# Fitting a minibinder to a TNase-like domain

How does a small protein grip a surface where oily side chains lie beside charged loops? It must cover the nonpolar patch while leaving polar groups with either a partner or access to water. Here that surface belongs to a TNase-like domain-containing protein from Verrucomicrobiales, and the binder has 81 residues. Every structure and outcome below is a computed prediction, with no binding measured.

Target sequence: MWLWIALLFAGWQGWEQVVQKTSSPEREATKVFEVILDAKWHPHRDNDGDSFHLEHGGKVHEFRLYFADCPEKKRHHLNGDRLAEQGRYFGGLSEAETVLVGQRGEAFTRELMSTQPFVVCTKWHKVYNSGRYYAFVIFPDDLDLSAKLVSAGLARIHTGGTTLPDGRDKKAYEQQLKQMEAEARNARRGAWGRL

Starting binder: MSEEEKIKELKKEFKEIAKEKLKQIKKEKLSKLNFKVPSEIEPKFKSGVFALEEEDDYVYWVHYRKIDGSWLLTIYKVKKR

In silico complex, binder last:
Amino acid sequence: MWLWIALLFAGWQGWEQVVQKTSSPEREATKVFEVILDAKWHPHRDNDGDSFHLEHGGKVHEFRLYFADCPEKKRHHLNGDRLAEQGRYFGGLSEAETVLVGQRGEAFTRELMSTQPFVVCTKWHKVYNSGRYYAFVIFPDDLDLSAKLVSAGLARIHTGGTTLPDGRDKKAYEQQLKQMEAEARNARRGAWGRL
Amino acid sequence: MSEEEKIKELKKEFKEIAKEKLKQIKKEKLSKLNFKVPSEIEPKFKSGVFALEEEDDYVYWVHYRKIDGSWLLTIYKVKKR
């Protein structure tokens, strides 16, 4: 009688409970860039110059640009230090001026992505602490949105870069962006001209 | 040859070949065309995307990638928004 109980236990102990997988429509990171040709601007209150919602294939995903960082478009009680940092970057903008740069960055990005053709290149790498994915947005003139924002004086060059979708080196591209930034500064574009 | 020069030369080769294939796309009214291209230029990252031609209502995009030792190119005809 007791030998049968031992056999049942041995069979049952060999089975382990499977750890719960993610069940949401999240995307898994890839080793190579995926090219999304049919993405469209998706209006959302949280869209801004460097981070926005796009719809493609019947789904909506939120993306965050590599390299570029637009100032905050809105003051709230937790972002004063970040706004001050962003204002210092552009040569000592006031908090109000910094918010205005952020609002212009949002308008710039919205206009371009609502009126111009583009493609999205992404490896579906998540931004830490958010549901956003890093991406490039590439226009027919072979400039990406990060470069356009920097050239317009509407974004700072910030951490969060990578090798480009065509394999250009990250450090070489950062240097190219710094040259475009210097041109924007000399021309007093956007934040560099105090709006 | 630098990595940036390799990428520039590779895109130039692919653009020339893709422009010939674009004639086929327009004649046959295709939305997409795949084809293989020989090239000995090998950048580190074996893929990329560029605009081939822009018309009033469409952009023709090229996506290229290396698969199984060959360069595979796809031309996409994409309607402007």
């Amino acid at each position: 009688m007791w030998l049968w109980i031992a056999l049942l236990f041995a069979g049952w102990q060999g089975w382990e409970q499977v750890v719960q997988k993610t069940s949401s429509p999240e995307r898994e990171a890839t080793k190579v860039f995926e090219v999304i040709l049919d993405a469209k601007w998706h209006p959302h209150r949280d869209n801004d110059g460097d981070s926005f919602h796009l719809e493609h294939g019947g789904k909506v995903h939120e993306f965050r640009l590599y390299f570029a960082d637009c100032p905050e478009k809105k003051r709230h009680h937790l972002n004063g230090d970040r706004l001050a940092e962003q204002g210092r970057y552009f040569g000592g903008l006031s908090e109000a001026e910094t918010v205005l740069v952020g609002q212009r960055g949002e308008a710039f990005t919205r206009e371009l992505m609502s009126t111009q053709p583009f493609v999205v290149c992404t490896k579906w790498h998540k931004v830490y602490n958010s549901g956003r994915y890093y991406a490039f947005v590439i226009f027919p003139d072979d400039l990406d949105l990060s470069a356009k924002l920097v050239s317009a004086g509407l974004a700072r060059i910030h951490t969060g870069g990578t090798t480009l979708p065509d394999g250009r080196d990250k450090k070489a591209y950062e240097q190219q962006l710094k040259q475009m930034e210097a041109e924007a500064r000399n021309a007093r574009r956007g934040a560099w001209g105090r709006l | 040859m630098s990595e940036e020069e390799k990428i520039k030369e590779l895109k130039k080769e692919f653009k020339e070949i893709a422009k010939e294939k674009l004639k086929q796309i327009k004649k046959e009214k295709l939305s997409k065309l795949n084809f293989k291209v020989p090239s000995e230029i090998e950048p580190k990252f074996k893929s990329g995307v560029f605009a081939l031609e822009e018309e009033d209502d469409y952009v023709y995009w090229v996506h290229y990638r290396k698969i199984d030792g060959s360069w595979l190119l796809t031309i996409y005809k994409v309607k402007k928004r």

At the start, the binder's strands place W61 against target L37, F118, V119, F139 and P140. Binder F45 reaches from a loop to target F33 and P165–G167, while K11, on the binder's first helix, forms salt bridges with target D142 and D166. Each mutant is built on the current lead and compared with it.

## 1. S47Q/L72V

If we introduce S47Q/L72V, should we expect a better binder?

Result: Yes, improvement is expected. On binder strand 2, S47 only grazes target P165 and D166. The longer glutamine rests against target F33 and hydrogen-bonds to its backbone. That bond plausibly explains the gain, since binder position 72 makes no lasting contact either way, though the changes are not tested separately. Both carry forward.

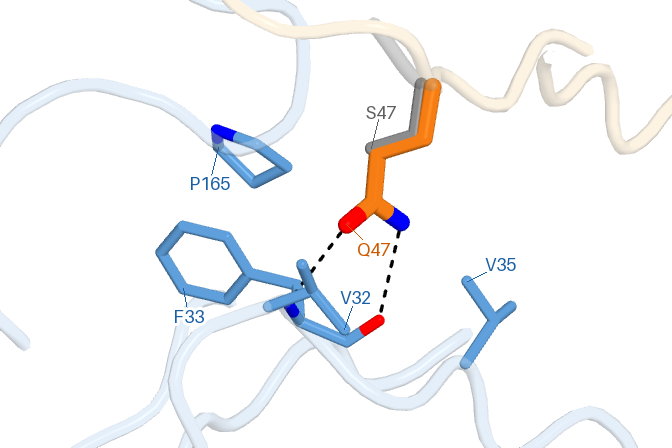
S47Q, with the old side chain gray, the new one orange, and target V32, F33, V35 and P165 blue. The close-ups each come from a single predicted structure, whose polar contacts are dashed; the description keeps to bonds found in a majority of the models.

## 2. A51I/R81K

What is the impact of A51I/R81K on binding strength?

Result: Predicted strength falls sharply. In the current lead, A51 on strand 2 sits against target P140, and the terminal R81 brushes target S114. The mutant cannot be placed reliably, so we have no new contacts to read. Branched isoleucine may crowd a space that suits alanine.

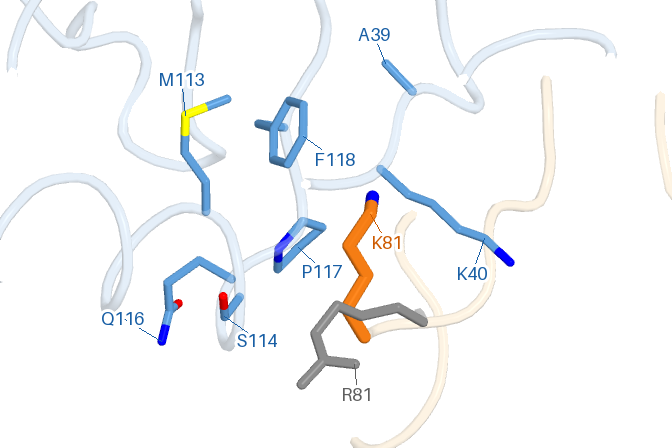
R81K, shown with target K40, S114 and P117.

## 3. E4D/R65E

True or false: does E4D/R65E leave binding much as it is?

Result: False; predicted binding improves. On binder strand 3, R65 has no stable partner, whereas E65 forms a salt bridge with target K31. In the binder's helix, E4 only skims target R168, but the shorter D4 settles against it and hydrogen-bonds to the backbone of target D169.

The binder shifts, bringing its F45 against target V32 and its Q47 into a hydrogen bond with that residue's backbone. Either acid could be responsible, and both enter the current lead.

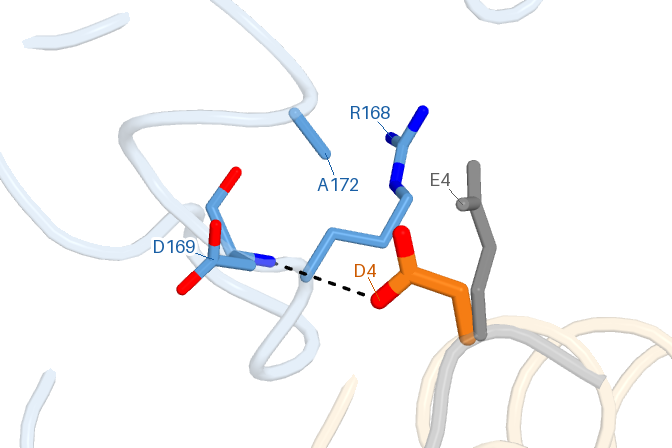
E4D near target R168, D169 and A172, with the old binder overlaid on the new pose.

## 4. N34L/K80I

Is complex formation favored or disfavored by N34L/K80I?

Result: Strongly disfavored, in the prediction. Binder position 34, on strand 1, gives up a faint contact with target Q20, while loop position 80 still meets target P117. The binder moves, and its F45 loses target V32, F33 and P165. The local contacts do not explain that movement.

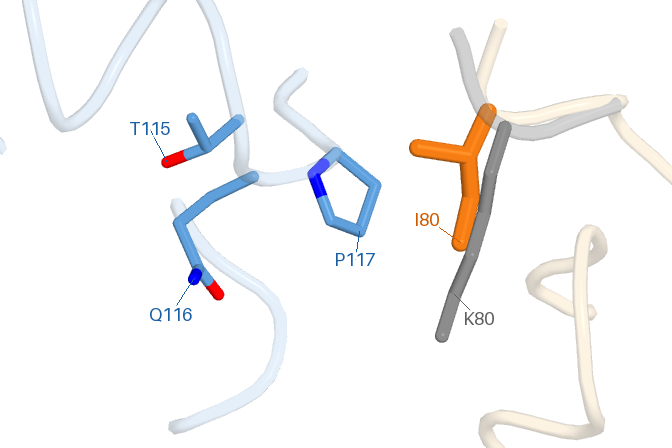
K80I beside target T115, Q116 and P117.

## 5. Q47M/Y76K

What does Q47M/Y76K do to the interaction?

Result: It is predicted to loosen it greatly. Binder M47 touches target F33 and P165 but cannot replace glutamine's hydrogen bonds to the target backbone. On binder strand 4, K76 meets target L37 as tyrosine does. The pose changes and binder D4 disengages. Losing the amide, the aromatic ring or both may be to blame.

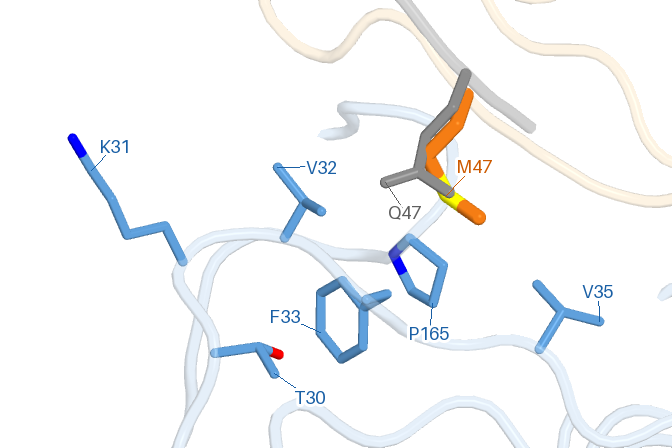
Q47M among target K31, V32, F33 and P165.

## 6. A51L/E65R

Should we expect A51L/E65R to improve the binder?

Result: No, expect a steep decline. Binder L51 still touches target P140, but restoring R65 removes the salt bridge to target K31. The binder shifts, and its D4 and I7 leave target R168. Both the charge reversal and the extra bulk are plausible causes.

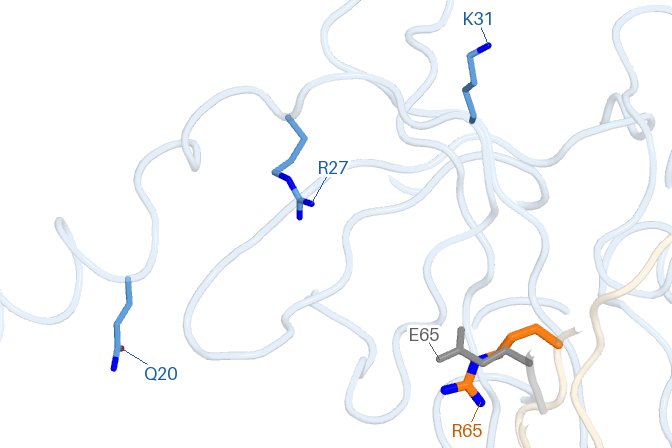
E65R, shown with target Q20, R27 and K31.

## 7. A51K/I67Q

How does A51K/I67Q affect binding strength?

Result: Computed strength drops steeply. No dependable arrangement of the complex emerges. Binder I67, on strand 3, has no persistent contact to lose, so suspicion falls on placing a long, charged lysine where alanine meets the nonpolar ring of target P140.

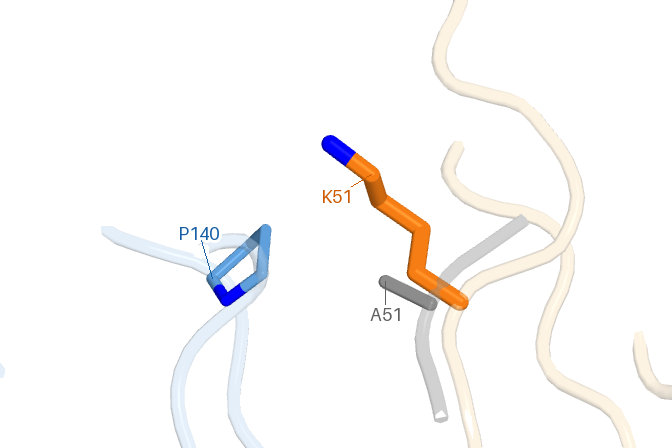
A51K beside target P140.

## 8. D4N/Y76K

Is it true or false that D4N/Y76K makes little difference?

Result: False; modelled binding deteriorates badly. Binder N4 stays against target R168 but loses the backbone hydrogen bond to target D169. Binder K76 keeps target L37 and even gains a salt bridge with target D38. Yet the pose shifts, and binder F45 and Q47 let go of target V32. The new charge pair apparently cannot repay these losses.

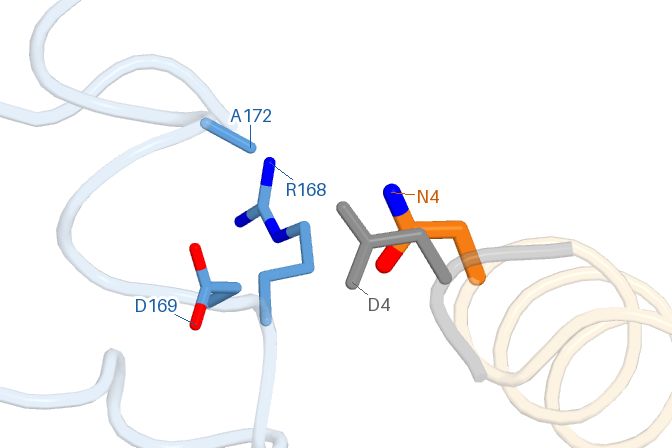
D4N near target R168, D169 and A172.

## 9. F45I/D68R

Does F45I/D68R favor or disfavor the complex?

Result: It heavily disfavors the predicted complex. The ring of binder F45 spans separate target loops, touching V32 and F33 on one side and P165–G167 on the other. Isoleucine retains only target D166 and G167, and the binder's helix also loses contacts as the pose moves. Binder loop position 68 has no regular partner before or after, so the missing ring is the likelier cause.

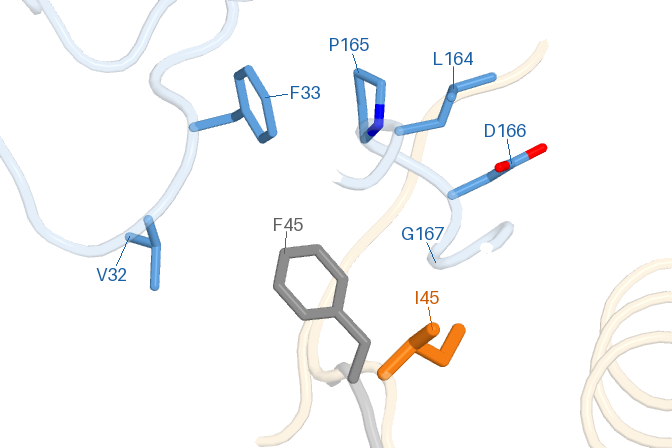
F45I with target V32, F33, P165, D166 and G167.

## 10. Q47L/E54K

What happens to the interaction with Q47L/E54K?

Result: It is expected to loosen severely. In the current lead, Q47 bonds to the target backbone and E54, also on strand 2, lies against target P140. The mutant's placement is too uncertain to interpret. Leucine's side chain cannot hydrogen-bond, but the charge reversal may matter too.

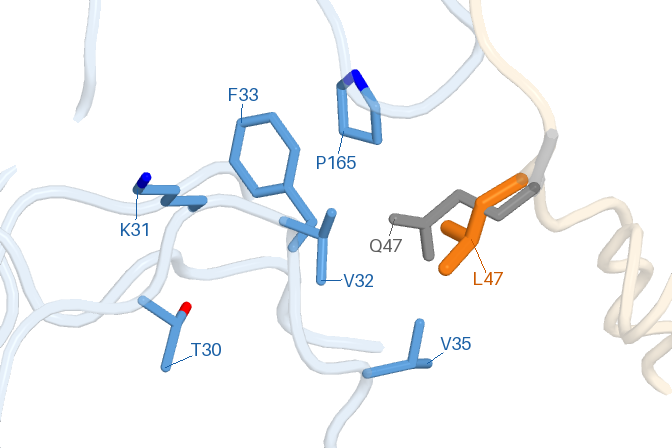
Q47L among target K31, V32, F33 and P165.

## 11. K46H/V49Y

Would K46H/V49Y give us a better binder?

Result: No, expect a large decline. Binder V49, on strand 2, nestles against target V35 and V119, whereas tyrosine reaches target I138 and P165 instead. Binder loop position 46 loses target T30, and its neighbor F45 loses target V32, F33 and P165. Perhaps the larger ring displaces F45, although histidine's share is unknown.

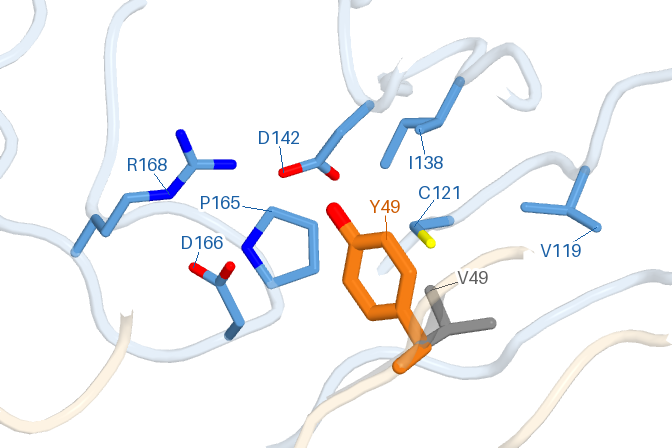
V49Y with target V119, I138 and P165.

## 12. Q47W/Y76L

What effect does Q47W/Y76L have on binding strength?

Result: Predicted strength decreases greatly. Binder W47 covers target F33, V35 and P165 but lacks glutamine's backbone bonds, while the smaller L76 scarcely reaches target L37. In the shifted pose, binder D4 and I7 part from target R168. More nonpolar surface at binder position 47 seems unable to compensate.

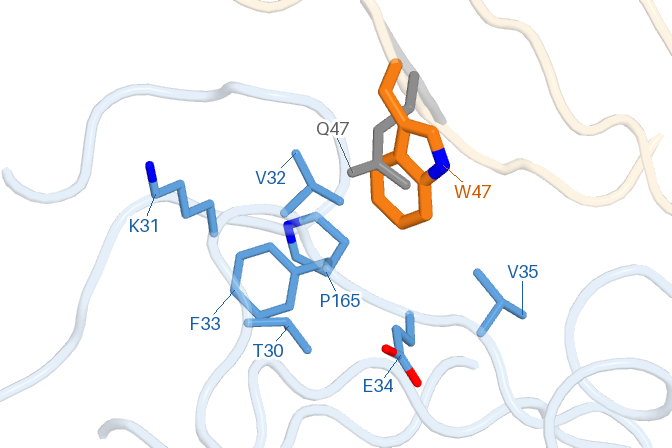
Q47W among target V32, F33, V35 and P165.

## 13. K46I/R81Y

True or false: is binding nearly unchanged by K46I/R81Y?

Result: False; predicted binding weakens. Binder position 46 exchanges its contact with target T30 for a glancing one with target V32. Binder position 81 leaves target K40 and, as tyrosine, hydrogen-bonds to the backbone of target T115. The accompanying shift pulls binder F45 off target V32, F33 and P165, which may outweigh the new bond.

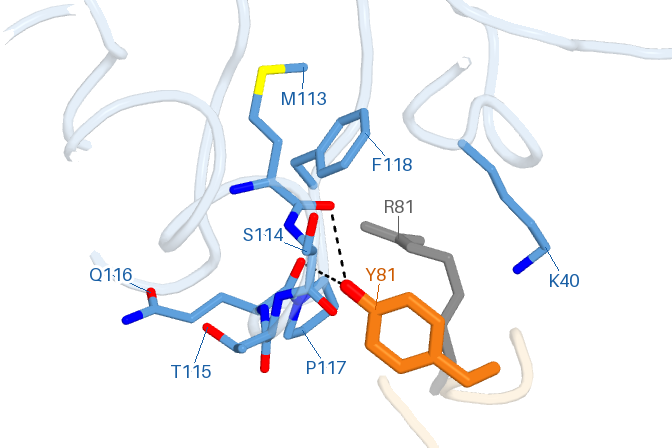
R81Y with target K40, S114, T115 and P117.

## 14. K32I/Q47G

Is the complex favored or disfavored by K32I/Q47G?

Result: Strongly disfavored, as computed. Glycine removes the binder side chain that bonds to target V32 and F33, leaving only slight contact with target P165 and D166. The binder repositions and its D4 detaches. Binder position 32, on strand 1, has no consistent contact either way, which points toward the lost glutamine.

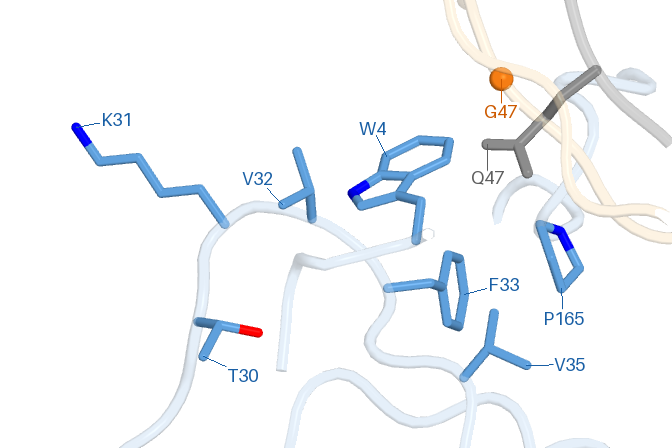
Q47G among target K31, V32, F33 and P165.

## 15. K8L/H63L

What does K8L/H63L do to the interaction?

Result: It tightens the modelled interaction. On the binder's helix, K8 has no settled contact, whereas L8 leans on target R168, possibly using arginine's hydrocarbon stem while removing a like charge. On binder strand 3, L63 keeps histidine's contact with target V35 and may suit that oily partner better. Binder E54 loses target P140. Neither change can be credited alone, and both are kept.

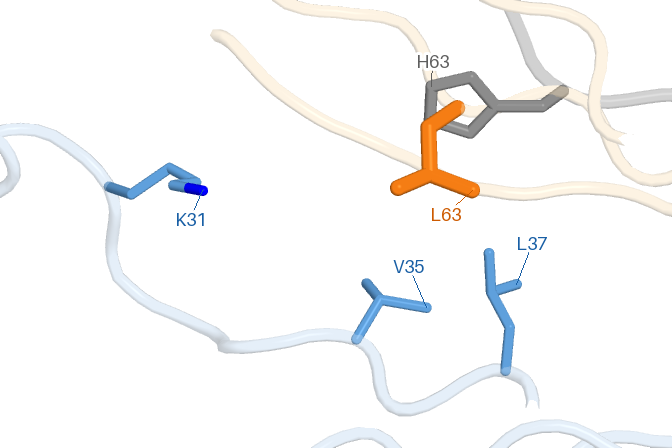
H63L with target K31, V35 and L37.

## What this target wants

The best design carries E4D/K8L/S47Q/H63L/R65E/L72V. It is predicted to be far better than the start, with a confidently modelled interface.

Final binder: MSEDEKILELKKEFKEIAKEKLKQIKKEKLSKLNFKVPSEIEPKFKQGVFALEEEDDYVYWVLYEKIDGSWVLTIYKVKKR

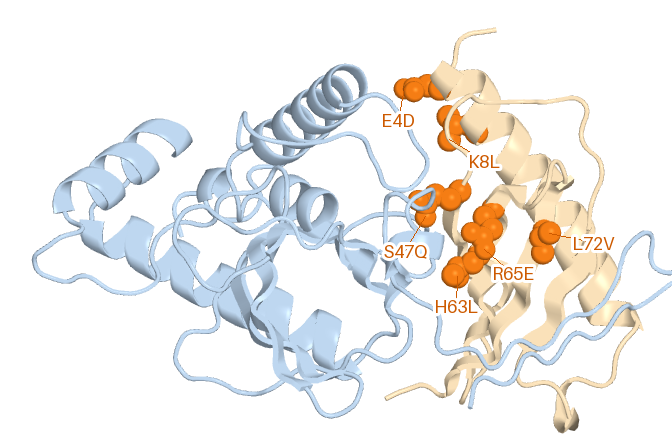
The final complex, with the target pale blue, the binder pale orange, and side chains that differ from the start as orange spheres.

The predictions favor a nonpolar binder face centered on W61, with V49 against target V119, L63 against target V35 and Y76 against target L37. They also favor a small residue at binder position 51 and an aromatic ring at 45 to span the target's loops. Binder W61, like I7 and K11 on the helix, is never varied, so its role rests on contacts alone.

Around that face, the predictions favor well-placed polar groups: binder Q47 for the backbone of target V32 and F33, binder D4 for the backbone of target D169, and binder E65 for target K31. Nonpolar binder L8 appears to suit target R168.

They discourage removing the binder's amide at 47, enlarging 49 or 51, replacing the rings at 45 or 76, and returning a positive charge to 65. Since every change comes paired with another, these remain inferences. Judge each new contact by what happens to the rest of the interface, because a local gain here often comes with losses at binder F45 or along the helix.